# Mutating a minibinder against a plant SWIRM domain

The target is the SWIRM domain of lysine-specific histone demethylase 1 homolog 1 from Arabidopsis thaliana.

Target sequence: GKEVDSEALIAMSVGFPVYSLTEEEIEANVVSIIGGKDQANYIVVRNHIIALWRSNVSNWLTRDHALESIRAEHKTLVDTAYNFLLEHGYINFGLAPVIKEA

Starting binder sequence: SFLEALRERYAGNETAREIKKQLKARGRDPDLFLLALAGMRQDEEERRRARFMLRRLARWLGIEDYDAFERMAERIARQ

Folding the sequences together gives this model.
Amino acid sequence: GKEVDSEALIAMSVGFPVYSLTEEEIEANVVSIIGGKDQANYIVVRNHIIALWRSNVSNWLTRDHALESIRAEHKTLVDTAYNFLLEHGYINFGLAPVIKEA
Amino acid sequence: SFLEALRERYAGNETAREIKKQLKARGRDPDLFLLALAGMRQDEEERRRARFMLRRLARWLGIEDYDAFERMAERIARQ
């Protein structure tokens, strides 16, 4: 588009094209899971999850945390994007050591 | 911040600086290399995730020998 939002810019910086699916996403059958008419919404959700993780890279981004910032009607999109990003190592890497307490 | 500390930790490493420069020139986030270095210092589960990113970085940089790139990153991470 003629206007690129800040989350799309962040997604581009980690290897995602502006407002389209990657070959990795196509091979992972993302379209089959979400349905073709939800592709634009999926991409917005994917870019948001990337930005959310990038804003706090020291902490594991949970699925529940990703859901908190997105409308409940888009739960399938969030689940699909989160699974893809996690499985392909785009989020939740390089984490600082966590001090464990019982 | 954690990311600021990583930037400071590797600020004097010339190889890391060149990799960050090349990533930035290709429109990629130069901090991704630093985050991958941080992951290489962690346990095996975190190292596996970091290796995914390192192979992706190598591909973006046109480096065909992924194993050599990972060994170089591992050496730098331990500095």

All structures and binding effects described here are computed, not measured.

## R28Q and R56Y

Q: The binder's loop residue Arg28 hydrogen-bonds to the backbone of target Met12. Arg56, in binder helix 4, lies against target Tyr90 and hydrogen-bonds to it and to the His88 backbone. Do R28Q and R56Y make this binder stickier?

A: No, it is predicted to be far less sticky, with no reliable bound arrangement. Losing the arginines' hydrogen bonds may be responsible, though the two effects cannot be separated. The starting binder remains the working design.

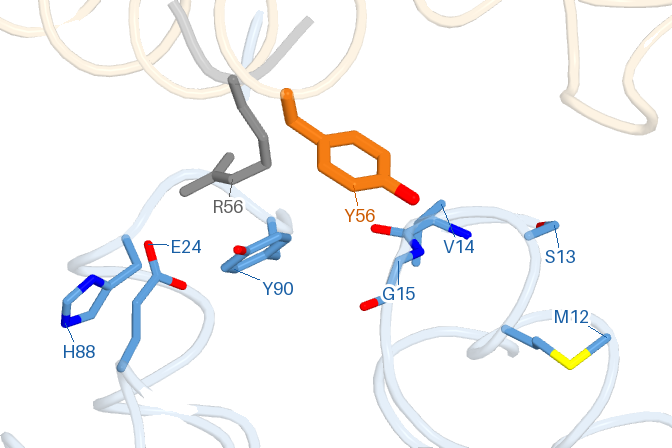
R56Y with target Met12 to Gly15, Glu24, His88 and Tyr90, showing the old side chain in gray, the new in orange and target residues in blue. These views use one predicted model apiece and draw its polar contacts as dashes; the text follows the consensus of the predictions, so the two can differ.

## G27L and D29Y

Q: In the same binder loop, Gly27 grazes target Met12 and Ser13, while binder Asp29 pairs backbones with target Ser13 and forms a salt bridge with target Arg54. Which way do G27L and D29Y shift affinity?

A: Downward; predicted affinity drops sharply, and neither is kept. Leu27 meets target Ser13, while Tyr29 rests on target Val14 and Arg54 and hydrogen-bonds to Trp53. However, binder positions 29 and 31 both lose their salt bridges to Arg54, which probably outweighs the added packing.

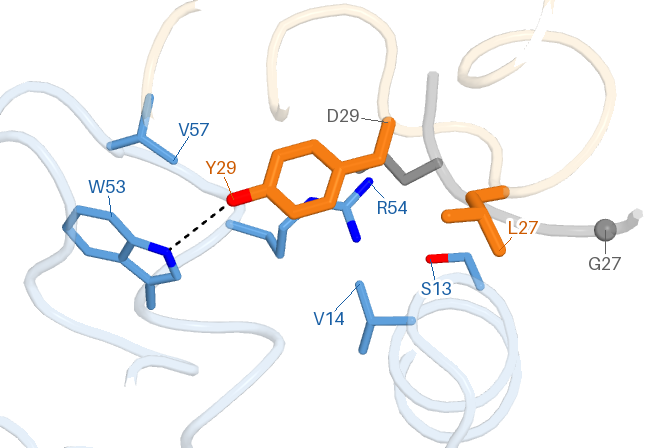
D29Y and G27L with target Ser13, Val14, Trp53, Arg54 and Val57.

## L3W, G27L and D31E

Q: Binder Leu3, in helix 1, brushes target Arg54, the salt-bridge partner of Asp31 in binder helix 3. Binder Gly27 skims target Met12 and Ser13. Does the L3W, G27L and D31E variant gain or lose affinity?

A: It loses a great deal of predicted affinity and is dropped. Its placement is uncertain, so contacts cannot explain why. All three side chains grow, making crowding one possibility.

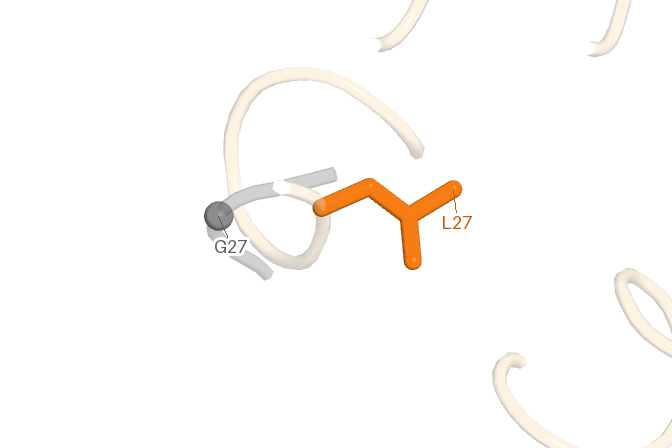
G27L, with the earlier binder superimposed on the new model.

## F2I and N13D

Q: Phe2, in binder helix 1, sits against target Ser58, Gly94 and Ala96. The binder's loop residue Asn13 has no lasting contact. Do F2I and N13D make the binder stickier?

A: No, it is modelled as about equally sticky, and the working design stands. Ile2 still reaches target Ser58 and Ala96, suggesting that this packing does not require a ring.

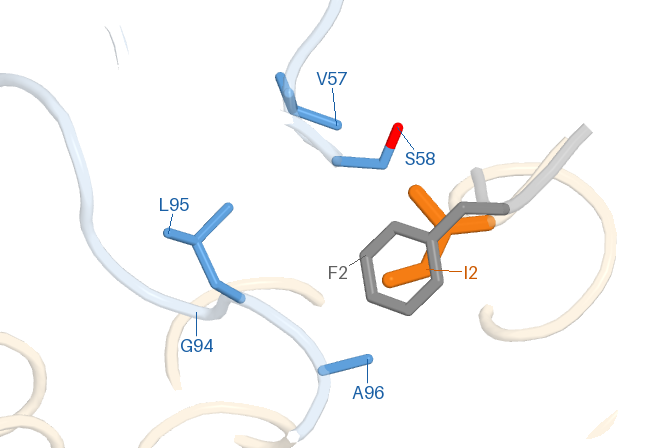
F2I with target Val57, Ser58 and Gly94 to Ala96.

## R9K and W60F

Q: Binder Arg9, in helix 1, makes no consistent contact, whereas binder Trp60, in helix 4, covers target Val14 and Gly15. In which direction do R9K and W60F move affinity?

A: Downward; computed affinity falls, so both are discarded. Phe60 touches target Gly15 but not Val14, which also loses contact with binder Leu32. The smaller ring is the likelier cause, though it is not tested alone.

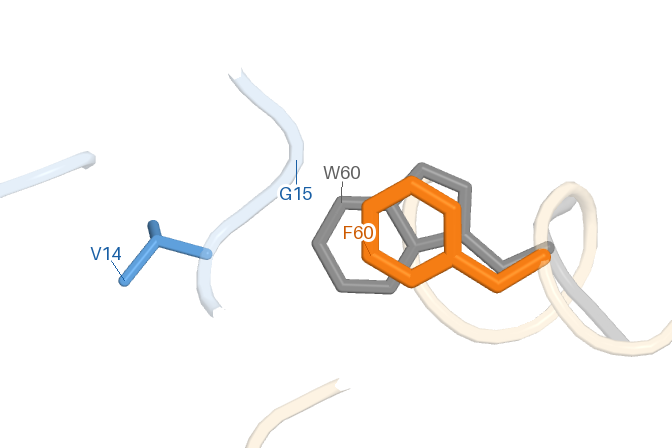
W60F with target Val14 and Gly15.

## R49I and R56M

Q: In binder helix 4, Arg49 lies on target Trp60 and hydrogen-bonds to the Asn92 backbone, while binder Arg56 engages target His88 and Tyr90. Does the R49I and R56M variant gain or lose affinity?

A: It loses heavily in the prediction, finds no dependable docking position and is set aside. Isoleucine and methionine side chains cannot donate hydrogen bonds, so hydrophobic packing probably cannot replace at least one of these arginines.

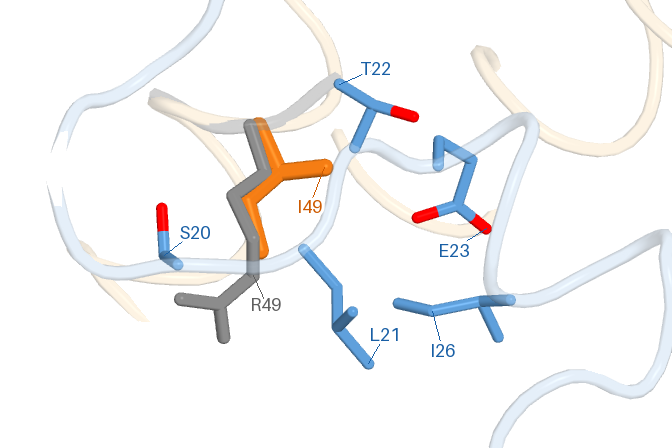
R49I with target Ser20 to Glu23 and Ile26, the earlier binder superimposed on the new model.

## R28D, L32Y and L35W

Q: Binder Arg28 bonds to the target's Met12 backbone. In binder helix 3, Leu32 touches target Val14, and Leu35 nestles among target Trp53, Val57 and Phe93. Do R28D, L32Y and L35W make the binder stickier?

A: No, it is expected to be much less sticky, and none is retained. No trustworthy complex emerges. The large rings may overfill the leucines' space, and the charge reversal could also contribute.

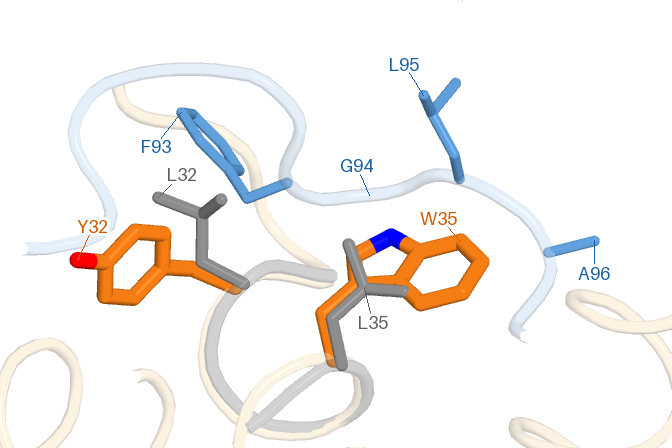
L35W and L32Y with target Phe93 to Ala96, the earlier binder superimposed on the new model.

## A25E, F52M and D67E

Q: Phe52, in binder helix 4, only grazes target Glu87, His88 and Gly89. Binder Ala25 and Asp67, in helices 2 and 5, lack stable contacts. Which way do A25E, F52M and D67E shift affinity?

A: Upward; predicted affinity rises, and all three enter the working design. Met52 settles against target His88, while neither glutamate engages the target. Flexible methionine may fit this surface better than a rigid ring, but the gain belongs to the group.

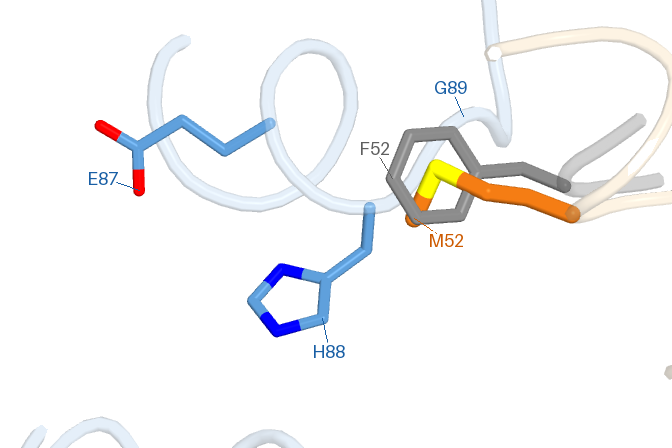
F52M with target Glu87, His88 and Gly89.

## F2Q and K20L

Q: Binder Phe2 now contacts target Ser58 and Gly94 to Ala96, while Lys20, in binder helix 2, has no regular partner on the target. Does the F2Q and K20L variant gain or lose affinity?

A: It loses modelled affinity and is not adopted. Gln2 hydrogen-bonds to target Ser58 and touches Leu95, but gives up Gly94 and Ala96. The new bond may not repay that lost packing.

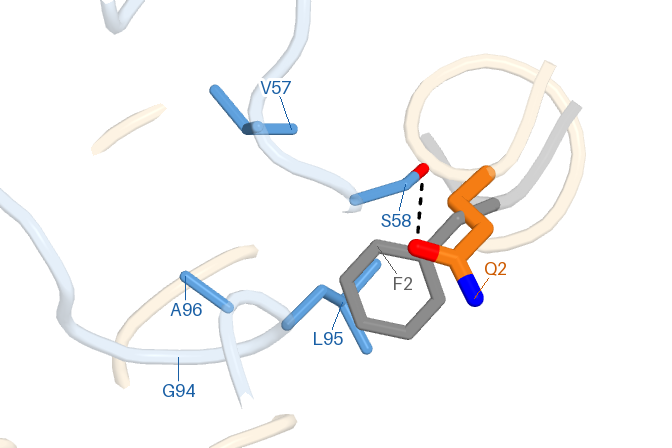
F2Q with target Val57, Ser58 and Gly94 to Ala96.

## F2H and Q42E

Q: Binder Phe2 rests on target Ser58 and Gly94 to Ala96, and the binder's loop residue Gln42 brushes target Leu95 and Pro97. Do F2H and Q42E make the binder stickier?

A: Yes, it is predicted to be stickier, and both carry forward. His2 lies against target Val57, Ser58, Leu95 and Ala96 and hydrogen-bonds to the Gly94 and Ala96 backbones. Glu42 merely skims target Pro97. The likelier contributor is histidine, whose polar ring can both pack and bond to an exposed loop backbone.

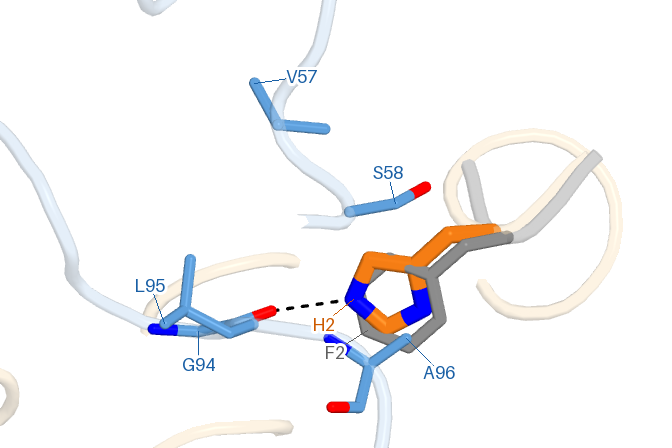
F2H with target Val57, Ser58 and Gly94 to Ala96.

## H2Y, G27S and L32N

Q: Binder His2 bonds to target Gly94 and Ala96, Gly27 grazes target Met12 and Ser13, and Leu32 touches target Val14. In which direction do H2Y, G27S and L32N move affinity?

A: Neither; computed affinity is about unchanged, and the working design stays. Tyr2 keeps the bond to target Gly94, Ser27 remains peripheral, and Asn32 bonds to target Arg54 and touches Phe93. Another polar ring may serve at position 2, although gains and losses could be cancelling.

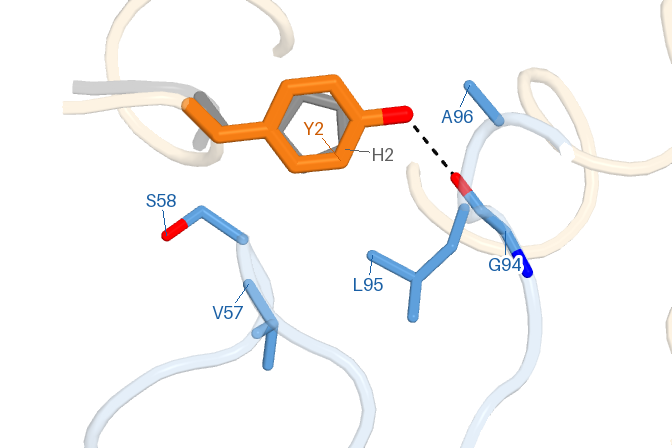
H2Y with target Val57, Ser58 and Gly94 to Ala96.

## I19V and E46D

Q: Ile19, in binder helix 2, has no persistent contact, and Glu46, in binder helix 4, scarcely meets target Phe93 to Leu95. Does the I19V and E46D variant gain or lose affinity?

A: It gains slightly in predicted affinity and becomes the working design. Asp46 rests on target Phe93 and hydrogen-bonds to the Gly94 and Leu95 backbones, while binder Val19 stays unengaged. The shorter acid plausibly places its carboxylate better for the loop's backbone NH groups.

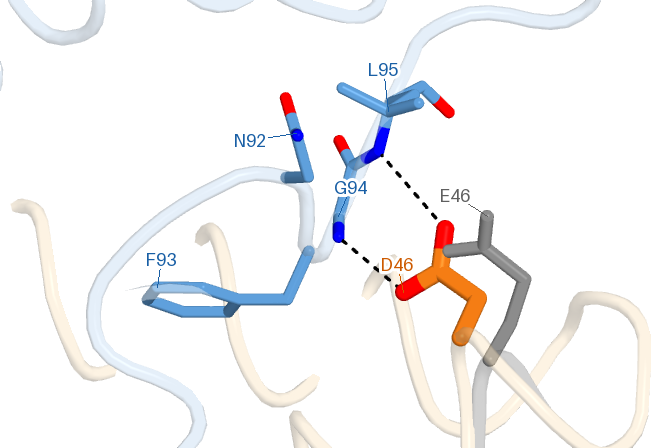
E46D with target Asn92 to Leu95.

## L35V and D46S

Q: Binder Leu35 contacts target Trp53, Val57 and Phe93, and binder Asp46 bonds to target Gly94 and Leu95. Do L35V and D46S make the binder stickier?

A: No, it is modelled as about equally sticky, so neither is kept. Val35 trades target Trp53 for Gly94, and Ser46 loses the backbone bonds. The contacts do not explain the tie; those bonds may be worth little, or valine may compensate.

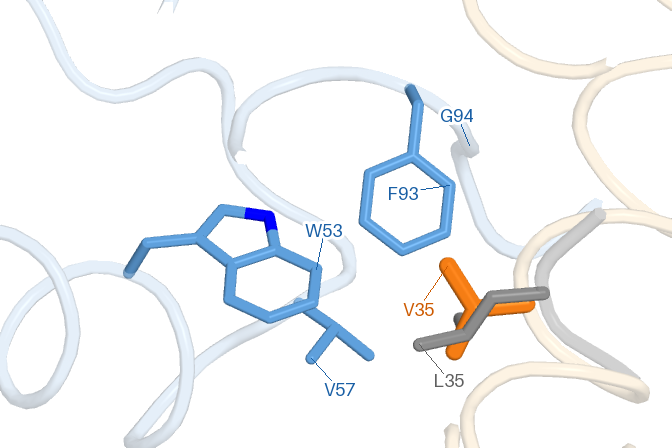
L35V with target Trp53, Val57, Phe93 and Gly94.

## L35Y, R49W and M52T

Q: Binder Leu35 sits among target Trp53, Val57 and Phe93. Binder Arg49 spans target Trp60, Leu86, Gly89 and Asn92, and binder Met52 touches target His88. Which way do L35Y, R49W and M52T shift affinity?

A: Downward; expected affinity falls steeply, and all are dropped. The bound position is too uncertain for contacts to be read. Bulky rings at binder positions 35 and 49 may not fit, but no mutation can be singled out.

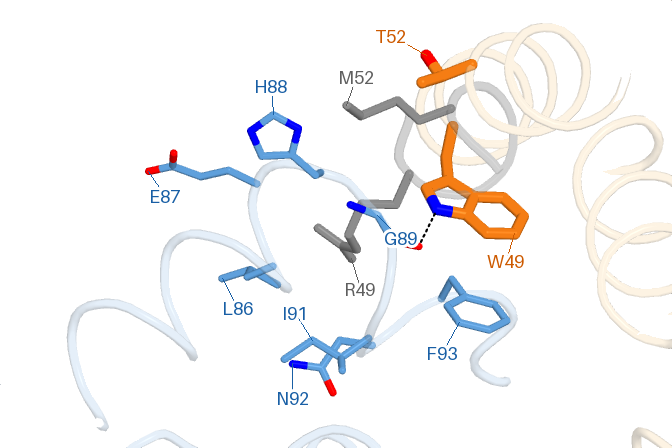
R49W and M52T with target Leu86 to Gly89 and Ile91 to Phe93.

## H2F and D46E

Q: Binder His2 and Asp46 both hydrogen-bond to the target backbone between Gly94 and Ala96. Does restoring the original residues with H2F and D46E gain or lose affinity?

A: It loses predicted affinity, so the working design holds. Binder Phe2 packs without hydrogen bonds, Glu46 makes only glancing contact, and Arg49 loses its bond to target Asn92. This supports a role for bonding to that loop, without separating the two positions.

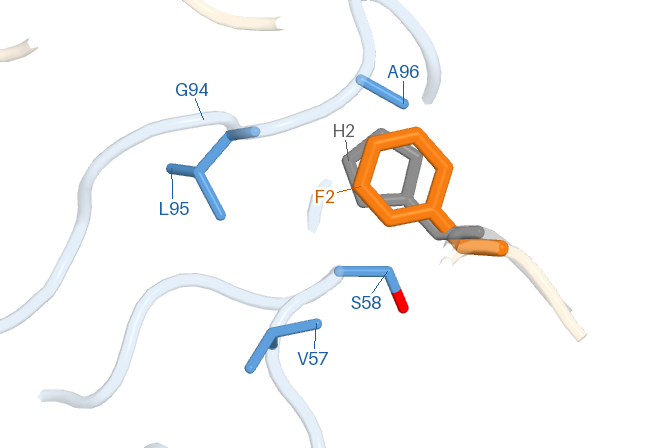
H2F with target Val57, Ser58 and Gly94 to Ala96.

## What this target wants from a binder

The best design carries F2H, I19V, A25E, Q42E, E46D, F52M and D67E. It is predicted to bind far better than the start, with a confidently modelled interface.

Final sequence: SHLEALRERYAGNETAREVKKQLKERGRDPDLFLLALAGMREDEEDRRRARMMLRRLARWLGIEDYEAFERMAERIARQ

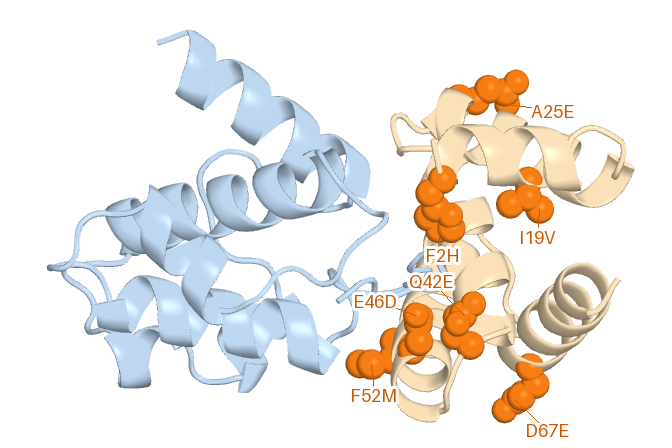
The final complex, with the target pale blue, the binder pale orange and side chains that differ from the start as orange spheres.

The predictions favor hydrogen bonds to the target's exposed backbone around a hydrophobic center. For the target's Gly94 to Ala96 stretch, they prefer a polar ring such as histidine at binder position 2 and, more tentatively, aspartate at 46. Against target Val57 and Phe93, they favor a modest aliphatic residue at binder position 35, either leucine or valine.

They also favor keeping binder Asp29 and Asp31 beside target Arg54, binder Trp60 over target Val14, and possibly binder Met52 on target His88. Binder Arg28, Arg49 and Arg56 supply further backbone bonds, and Arg56 also forms a salt bridge with target Glu24 in the final model.

The predictions argue against replacing those arginines, disturbing the aspartate pair, shrinking binder Trp60 or putting large rings at position 35. Because every design changes several residues together, each of these preferences remains an inference.